# Nanobody variants against a bacterial GIY-YIG domain protein

The target is a bacterial GIY-YIG domain-containing protein, and the sequence used here may be just one domain of it.

Target sequence: MARRPHYHVYVIELSKDVLLEPRFRKSNPDYVEGQPCVYVGMTGLDPDVRFDKHKAGIQANRYVTKYGLRLLPDLYEGFNPMRYEDAQAREVEIGIDLRSAGFGVWQA

Starting nanobody: QWQLVESGGGLVQAGGSLRLSCTASGRTFDNYVSGWYRQTAGNEREWVAFILRNGFKIYADSVKGRFTISRDNAKNTVYLQMNSLKPEDTAVYYCARADIDDATGEITRYWGQGTPVTVSS

Backbone model:
């Protein structure tokens, strides 16, 4: 049986308090003030499940645990699901493109 | 040097439609992200819609289902079709474009001068 694509990219809104983190600011030299701040990630899980794990501190990114507010499905749902390699490439592309739109972006 | 020129704004009744245009004058690159922000008096600019390098389109929640962004590369123009307009859509609309240098990752962002849109009830 052929493997079905089940990897997901996802985008989480971060509180703008994340802009107080020096490493976040350093990673976003092109940030346009007032725009959203987000985390972009990839998972083999349902994004809702992955978000819950982040908020619980389970294999989590610290900025998502501390600043994560909600998933933003309109920014990613049209890409999913994908094969692993396609999701990896998409995750990188989404991050670059959102930074270009003036968003603050974190990726791990 | 080149600039972005917006057009298509104006006064329209609630429920009506407008199409905004944003044309790049002069030399441009193909590898860019482009879109629209809007600004009401006393507030920061807020994003409205963007078209990404691969053609993927993103919309703010407040406009999803009513606004459509599109691009005509032959005319160096990005469009925002605004349907089912509401008084809350009243703002100055700014186009923006970000050119991306794939070799360096450098982003160069350009802004239009703004086009007013007024939606009367």
């Amino acid at each position: 049986m052929a493997r079905r694509p089940h990897y997901h990219v996802y985008v989480i809104e971060l509180s703008k308090d994340v802009l107080l983190e020096p490493r976040f600011r350093k990673s976003n030299p092109d940030y346009v003030e007032g725009q959203p701040c987000v985390y972009v990630g990839m998972t083999g899980l349902d994004p809702d499940v992955r978000f819950d794990k982040h908020k619980a501190g389970i294999q989590a990114n610290r900025y998502v645990t501390k600043y994560g507010l909600r998933l933003l499905p309109d920014l990613y749902e049209g890409f999913n699901p994908m094969r692993y390699e396609d999701a990896q490439a998409r995750e990188v592309e989404i991050g670059i493109d959102l930074r270009s739109a003036g968003f603050g972006v974190w990726q791990a | 040097q080149w600039q972005l020129v917006e057009s298509g704004g104006g006064l329209v009744q609630a429920g009506g439609s407008l199409r905004l245009s944003c044309t790049a004058s002069g030399r441009t690159f193909d590898n860019y992200v482009s879109g629209w922000y809007r600004q009401t008096a006393g507030n920061e600019r807020e994003w409205v819609a963007f078209i990404l390098r691969n053609g993927f389109k993103i919309y703010a929640d407040s406009v999803k289902g009513r606004f459509t962004i599109s691009r005509d590369n032959a005319k160096n123009t990005v469009y925002l079709q605004m349907n089912s307009l509401k008084p809350e859509d009243t703002a100055v609309y700014y186009c923006a474009r970000a050119d991306i240098d794939d070799a360096t990752g450098e982003i160069t962002r350009y802004w239009g001068q703004g086009t007013p849109v007024t939606v009367s009830s």

The target's site includes a helical stretch carrying R90, E93 and I96 through A101, along with helical residues D74, L75 and F79 and strand residue R70. Loops supply D30, V32 through P36, G102 and F103. Numbering runs sequentially along each chain and follows no antibody scheme.

All structures and outcomes here are a structural model's predictions, plausible but unmeasured. Every mutation is in the binder and is made on the parent, meaning the best design so far.

## L to G at position 52

L52, in CDR2, rests against target D97. With G in its place, predicted binding is far weaker than for the parent. The variant has no reliable modelled position on the target, so its contacts cannot be read. Losing the side chain probably removes packing and loosens the loop.

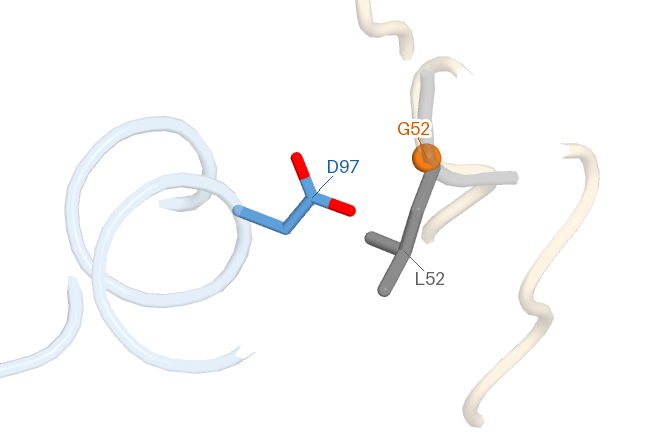
The L to G mutation at position 52 near target D97, with the old side chain in gray, the new residue in orange and the target in blue. These views use one predicted model apiece and draw its polar contacts as dashes; the description keeps to bonds found in a majority of the models.

## R to K at position 109

R109, in CDR3, hydrogen bonds to the backbone of target D30, R99 and S100 and lies against target V32. The K variant's predicted grip is looser than the parent's. K109 only grazes the three backbone partners, and binder R45 and W47 lose their backbone hydrogen bonds to target Q35. Positive charge alone seems a poor substitute for arginine's broad fan of hydrogen bond donors.

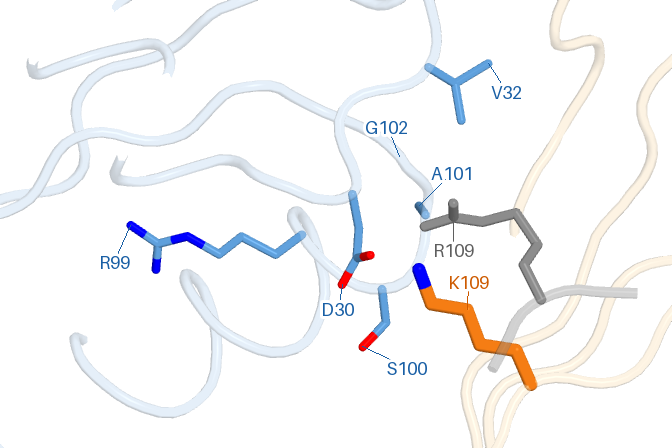
The R to K mutation at position 109, with target D30, V32 and R99 through G102.

## R to L at position 109

This variant gives the parent a leucine where R109 bonds to the backbone of target D30, R99 and S100. It is predicted to be much the weaker binder, and no dependable bound arrangement emerges. A leucine side chain cannot donate hydrogen bonds, which likely leaves this part of the interface unanchored.

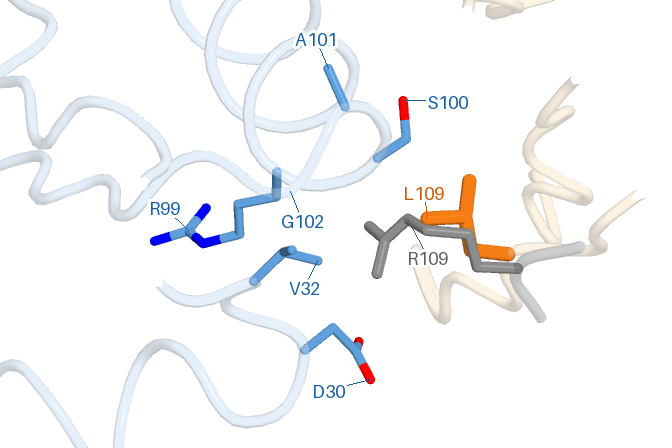
The R to L mutation at position 109, with target D30, V32 and R99 through G102.

## V to Q at position 33

V33, in CDR1, sits against target D97, S100 and A101. Under the change to Q, computed affinity falls sharply. The complex is too uncertain to show new contacts, but a longer, polar side chain may fit poorly so close to the helix.

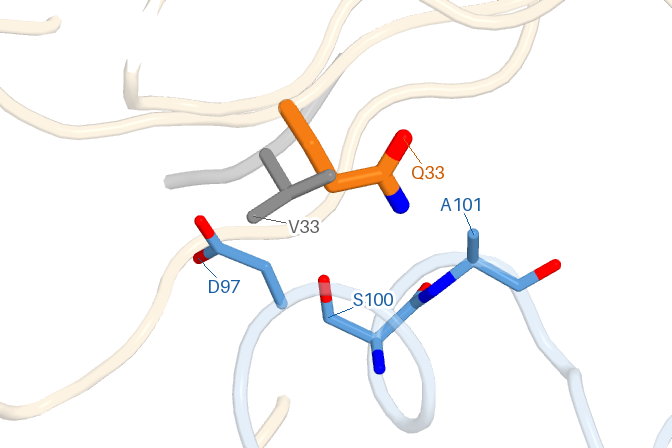
The V to Q mutation at position 33, with target D97, S100 and A101.

## I to Y at position 100

I100, in CDR3, touches target I96. With Y in place, predicted binding is far stronger than for the parent, and this variant becomes the new parent.

Y100 keeps the same partner, and binder R53 now also meets target I96. Binder E44 comes against target E33, despite their shared charge. The broad ring plausibly covers the hydrophobic I96 better, although the contact changes alone hardly explain so large a gain.

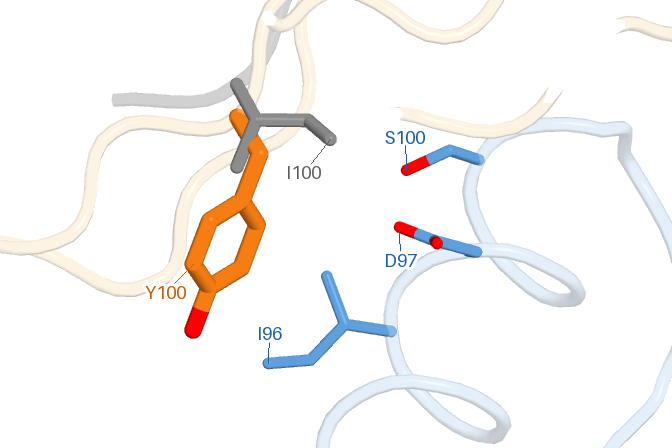
The I to Y mutation at position 100, with target I96, D97 and S100.

## R to H at position 53

R53, in CDR2, lies against target I96 and D97 and forms a salt bridge with the latter. The H variant's modelled grip is looser than the parent's. H53 touches and hydrogen bonds to target E93 and D97, but the salt bridge and the I96 contact are gone. A mostly neutral histidine probably suits this acidic patch less well than a full positive charge.

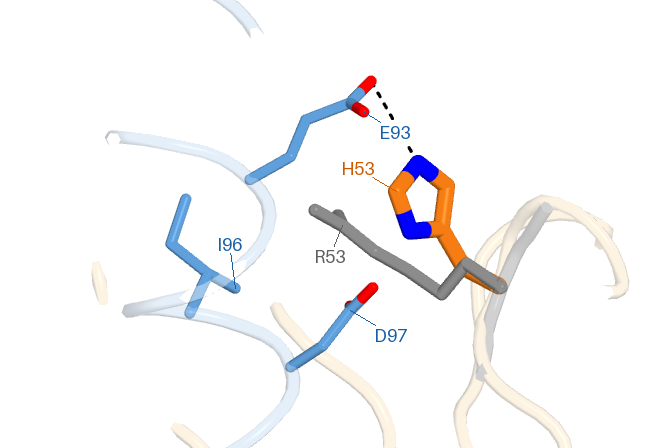
The R to H mutation at position 53, with target E93, I96 and D97.

## V to Q at position 33, alongside Y100

Built from the parent that now carries Y100, this variant again replaces V33, which contacts target D97, S100 and A101. It is predicted to be by far the weaker binder. Q33 still touches S100 and A101 and hydrogen bonds to the S100 backbone, but leaves D97. Binder E44 also loses its contacts with target E33 and G34. The new bond apparently cannot repay the loss of valine's compact fit.

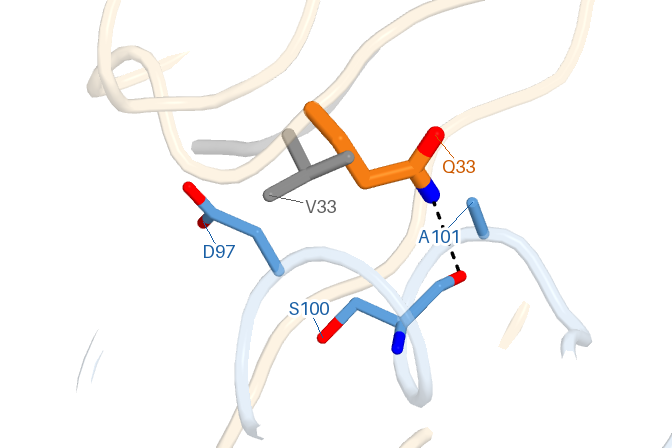
The V to Q mutation at position 33, shown beside target D97, S100 and A101.

## F to N at position 56

F56, in CDR2, lies across target L75 and F79. Under the change to N, predicted affinity moves downward. N56 reaches F79 but not L75, and binder E44 draws away from target E33 and G34. A small polar amide likely covers this hydrophobic patch less well than a phenyl ring.

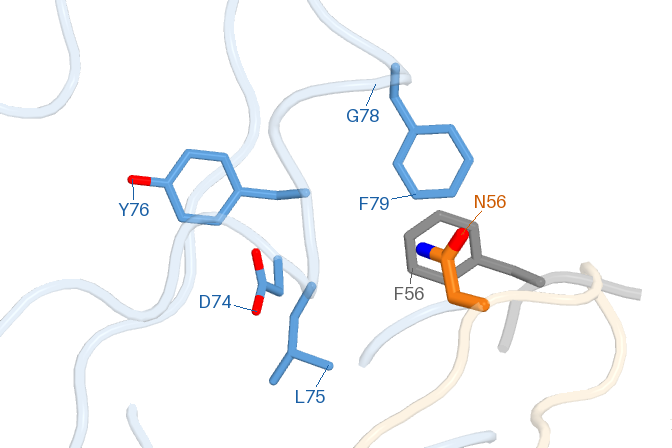
The F to N mutation at position 56, with target residues including L75 and F79.

## N to D at position 54

N54, in CDR2, only brushes target F79 and R90. With D in place, binding is predicted to be stronger than for the parent, so D54 is carried forward with Y100.

D54 forms a salt bridge with target R90, adding a complementary charge with almost no change in size. That attraction appears to outweigh both the nearby negative charge of target D97 and a lost hydrogen bond between binder E44 and the backbone of target G34.

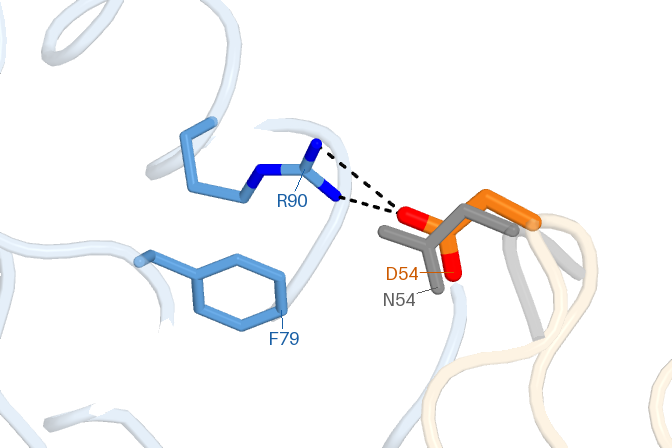
The N to D mutation at position 54, with target F79 and R90.

## F to V at position 50

F50, in CDR2, rests on target A101. The V variant's computed grip is about as tight as before, and the parent keeps F50. V50 still touches A101, though binder Y37 loses contact with target V32. A small hydrophobic side chain seems sufficient opposite the alanine.

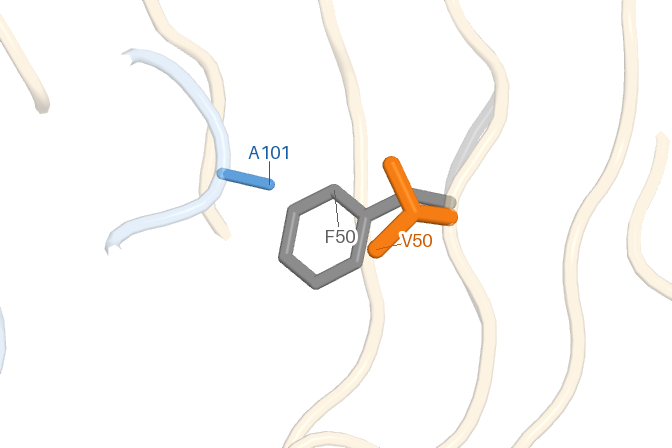
The F to V mutation at position 50, with target A101.

## A to V at position 98

This variant enlarges the parent's A98, a CDR3 residue that touches target S100. It is predicted to be the weaker binder. V98 keeps that contact, but binder V33 parts from target A101 and binder Y37 from target V32. The extra bulk may hold neighboring surfaces apart.

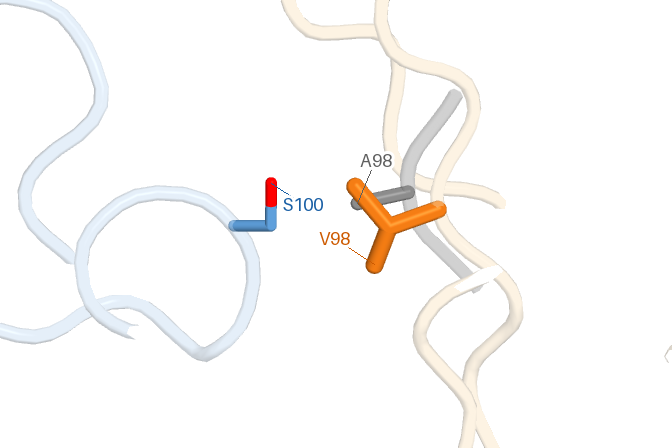
The A to V mutation at position 98, with target S100.

## R to I at position 109

R109 still bonds to the backbone of target D30, R99 and S100 and contacts target V32. Under the change to I, expected affinity drops steeply. I109 makes only glancing contact with target D30, V32, S100 and G102, and the arginine's hydrogen bonds are gone. Together with the K and L variants, this suggests that the position needs both reach and several donors.

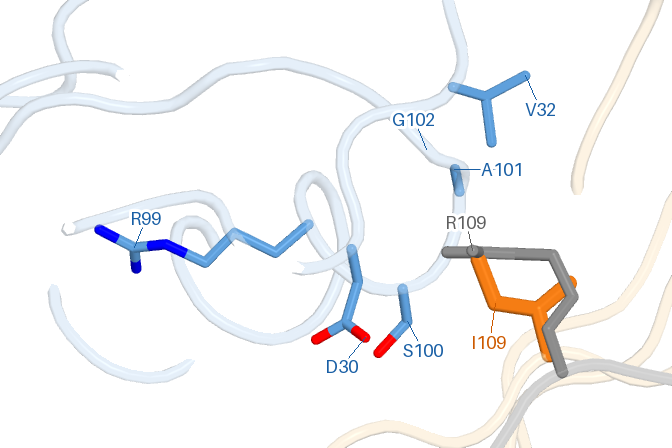
The R to I mutation at position 109, with target D30, V32 and R99 through G102.

## F to W at position 50

The parent's F50 contacts target A101. With W in place, modelled binding is weaker than for the parent. W50 still meets A101, and binder Y37 loses target V32. The V variant shows the same pattern at no clear cost, so the contacts do not explain the decline. The larger ring may be harder to accommodate.

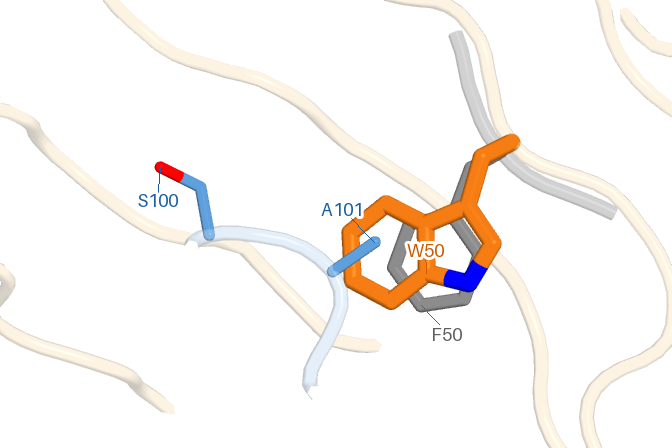
The F to W mutation at position 50, with target S100 and A101.

## F to R at position 56

F56 spans target L75 and F79 in the parent. The R variant's predicted hold on the target is looser than before. R56 hydrogen bonds to the backbone of target D74 and L75 and stays against F79, but no longer nestles against L75. As with N, a polar side chain seems unable to make up for the lost hydrophobic cover.

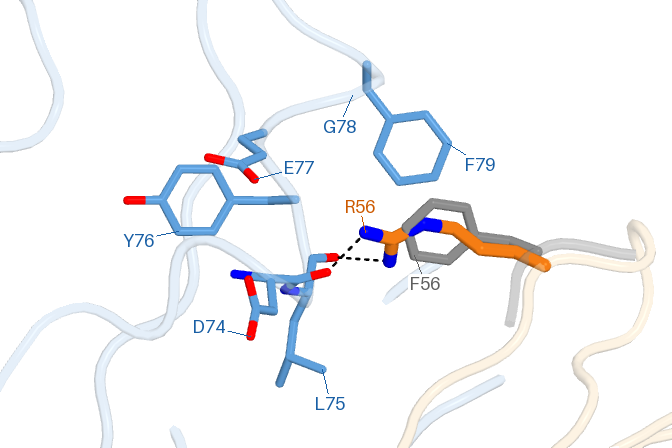
The F to R mutation at position 56, with target D74 through F79.

## K to A at position 57

This variant shortens the parent's K57, a CDR2 residue with no persistent target contact. It is predicted to be neither a stronger nor a weaker binder, and the parent keeps K57. A57 likewise makes no lasting contact, as would be expected for a side chain outside the interface.

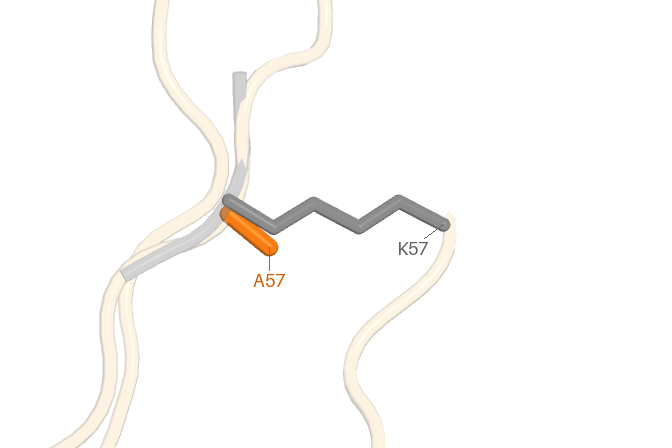
The K to A mutation at position 57, with no target residue near enough to draw.

## R to Y at position 53

In the current parent, R53 forms salt bridges with target E93 and D97 and leans on target I96. Under the change to Y, computed affinity declines. Y53 lies against target I96, D97 and S100, hydrogen bonding to S100 and, through backbone, to D97. Both salt bridges disappear, and binder V33 loses contact with D97. As with H, new neutral contacts appear to be worth less than the charge pairing.

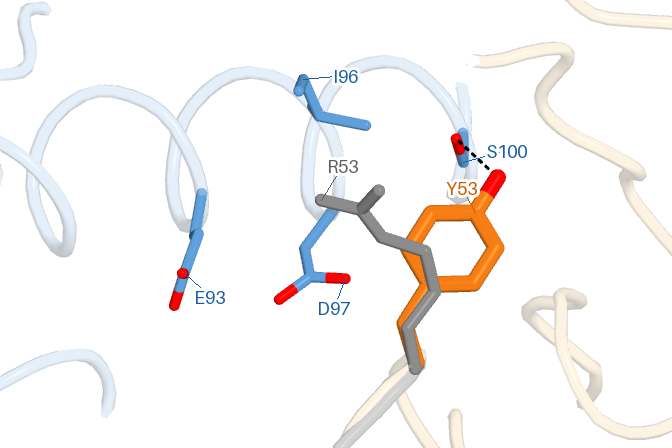
The R to Y mutation at position 53, with target E93, I96, D97 and S100.

## V to N at position 33

V33 meets target D97, S100 and A101. With N in place, predicted binding is far weaker than for the parent. N33 hydrogen bonds to the D97 backbone and touches S100 but loses A101, while binder Y37 and W111 both leave target V32. Since N is close to V in size, polarity is probably a liability it shares with Q, because an amide is costly to remove from water.

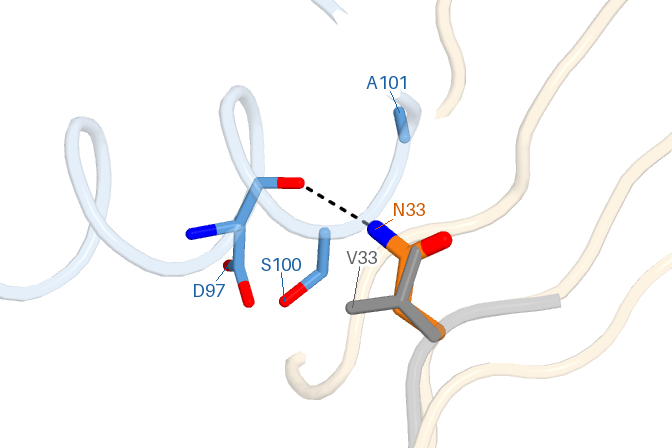
The V to N mutation at position 33, with target D97, S100 and A101.

## L to R at position 52

L52 sits against target D97. The R variant's modelled grip is much looser than the parent's. R52 keeps that contact and forms salt bridges with target E93 and D97, but binder R53 loses its own bridge to E93. Binder V33 and Y37 also lose target A101 and V32, respectively. The adjacent arginines may compete for the same acids, and the G and R results together suggest a need for moderate hydrophobic bulk.

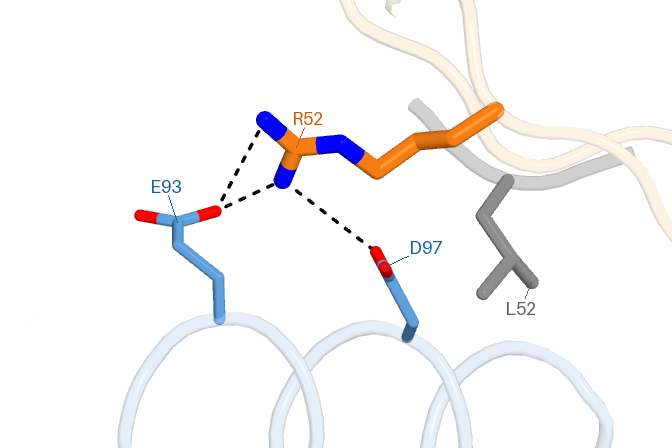
The L to R mutation at position 52, with target E93 and D97.

## I to Y at position 58

This variant puts a tyrosine in place of the parent's I58, a CDR2 residue touching target L75. It is predicted to be much the weaker binder. Y58 contacts target L75 and L98 and hydrogen bonds to the L75 backbone, but binder F56 loses L75 and binder Y37 loses target V32. The larger ring probably gains its contacts by displacing a well-placed neighbor.

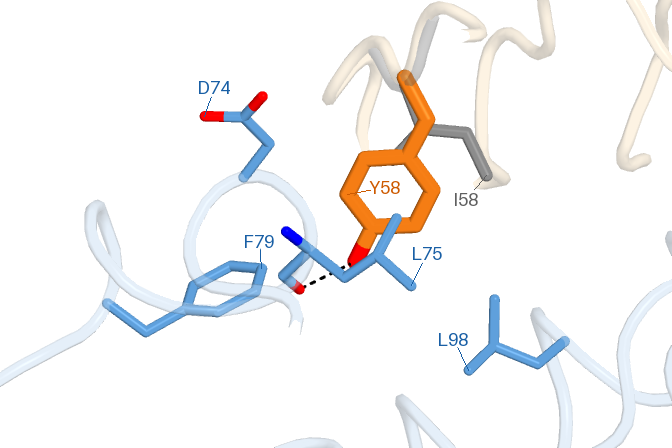
The I to Y mutation at position 58, with target D74, L75, F79 and L98.

## I to Y at position 100 with N to D at position 54

The best design overall carries these two mutations. It is predicted to bind far more strongly than the starting nanobody, and its interface is modelled with confidence.

Final nanobody: QWQLVESGGGLVQAGGSLRLSCTASGRTFDNYVSGWYRQTAGNEREWVAFILRDGFKIYADSVKGRFTISRDNAKNTVYLQMNSLKPEDTAVYYCARADYDDATGEITRYWGQGTPVTVSS

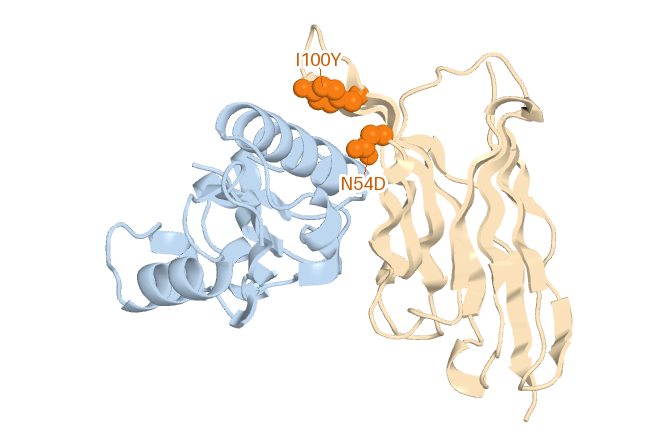
The whole final complex, with the target in pale blue, the binder in pale orange and the side chains of binder D54 and Y100 as orange spheres.

## What this target wants from a binder

The predictions favor a binder with R109 bonding to the backbone of target D30, R99 and S100, and an aromatic Y100 against target I96. In CDR2 they favor matched charges, with R53 facing target E93 and D97 and D54 facing target R90. They also favor nonpolar side chains of fitting size: compact V33 and A98 against the helix near target S100, L52 against target D97, F56 over target L75 and F79, and I58 on L75. Binder position 50 accepts V as well as F, and position 57 accepts A as well as K.

Framework residues complete the modelled interface. Binder Y37, R45, W47 and W111 meet the target loop from V32 to P36, while binder D61 and K64 pair with target R70 and D74, respectively. No variant tests these positions directly.

The predictions argue against replacing binder R53 or R109, placing polar side chains at 33 or 56, using G or R at 52, and adding bulk at 50, 58 or 98. A new hydrogen bond or salt bridge tends not to pay on this surface when it costs existing packing or charge pairing.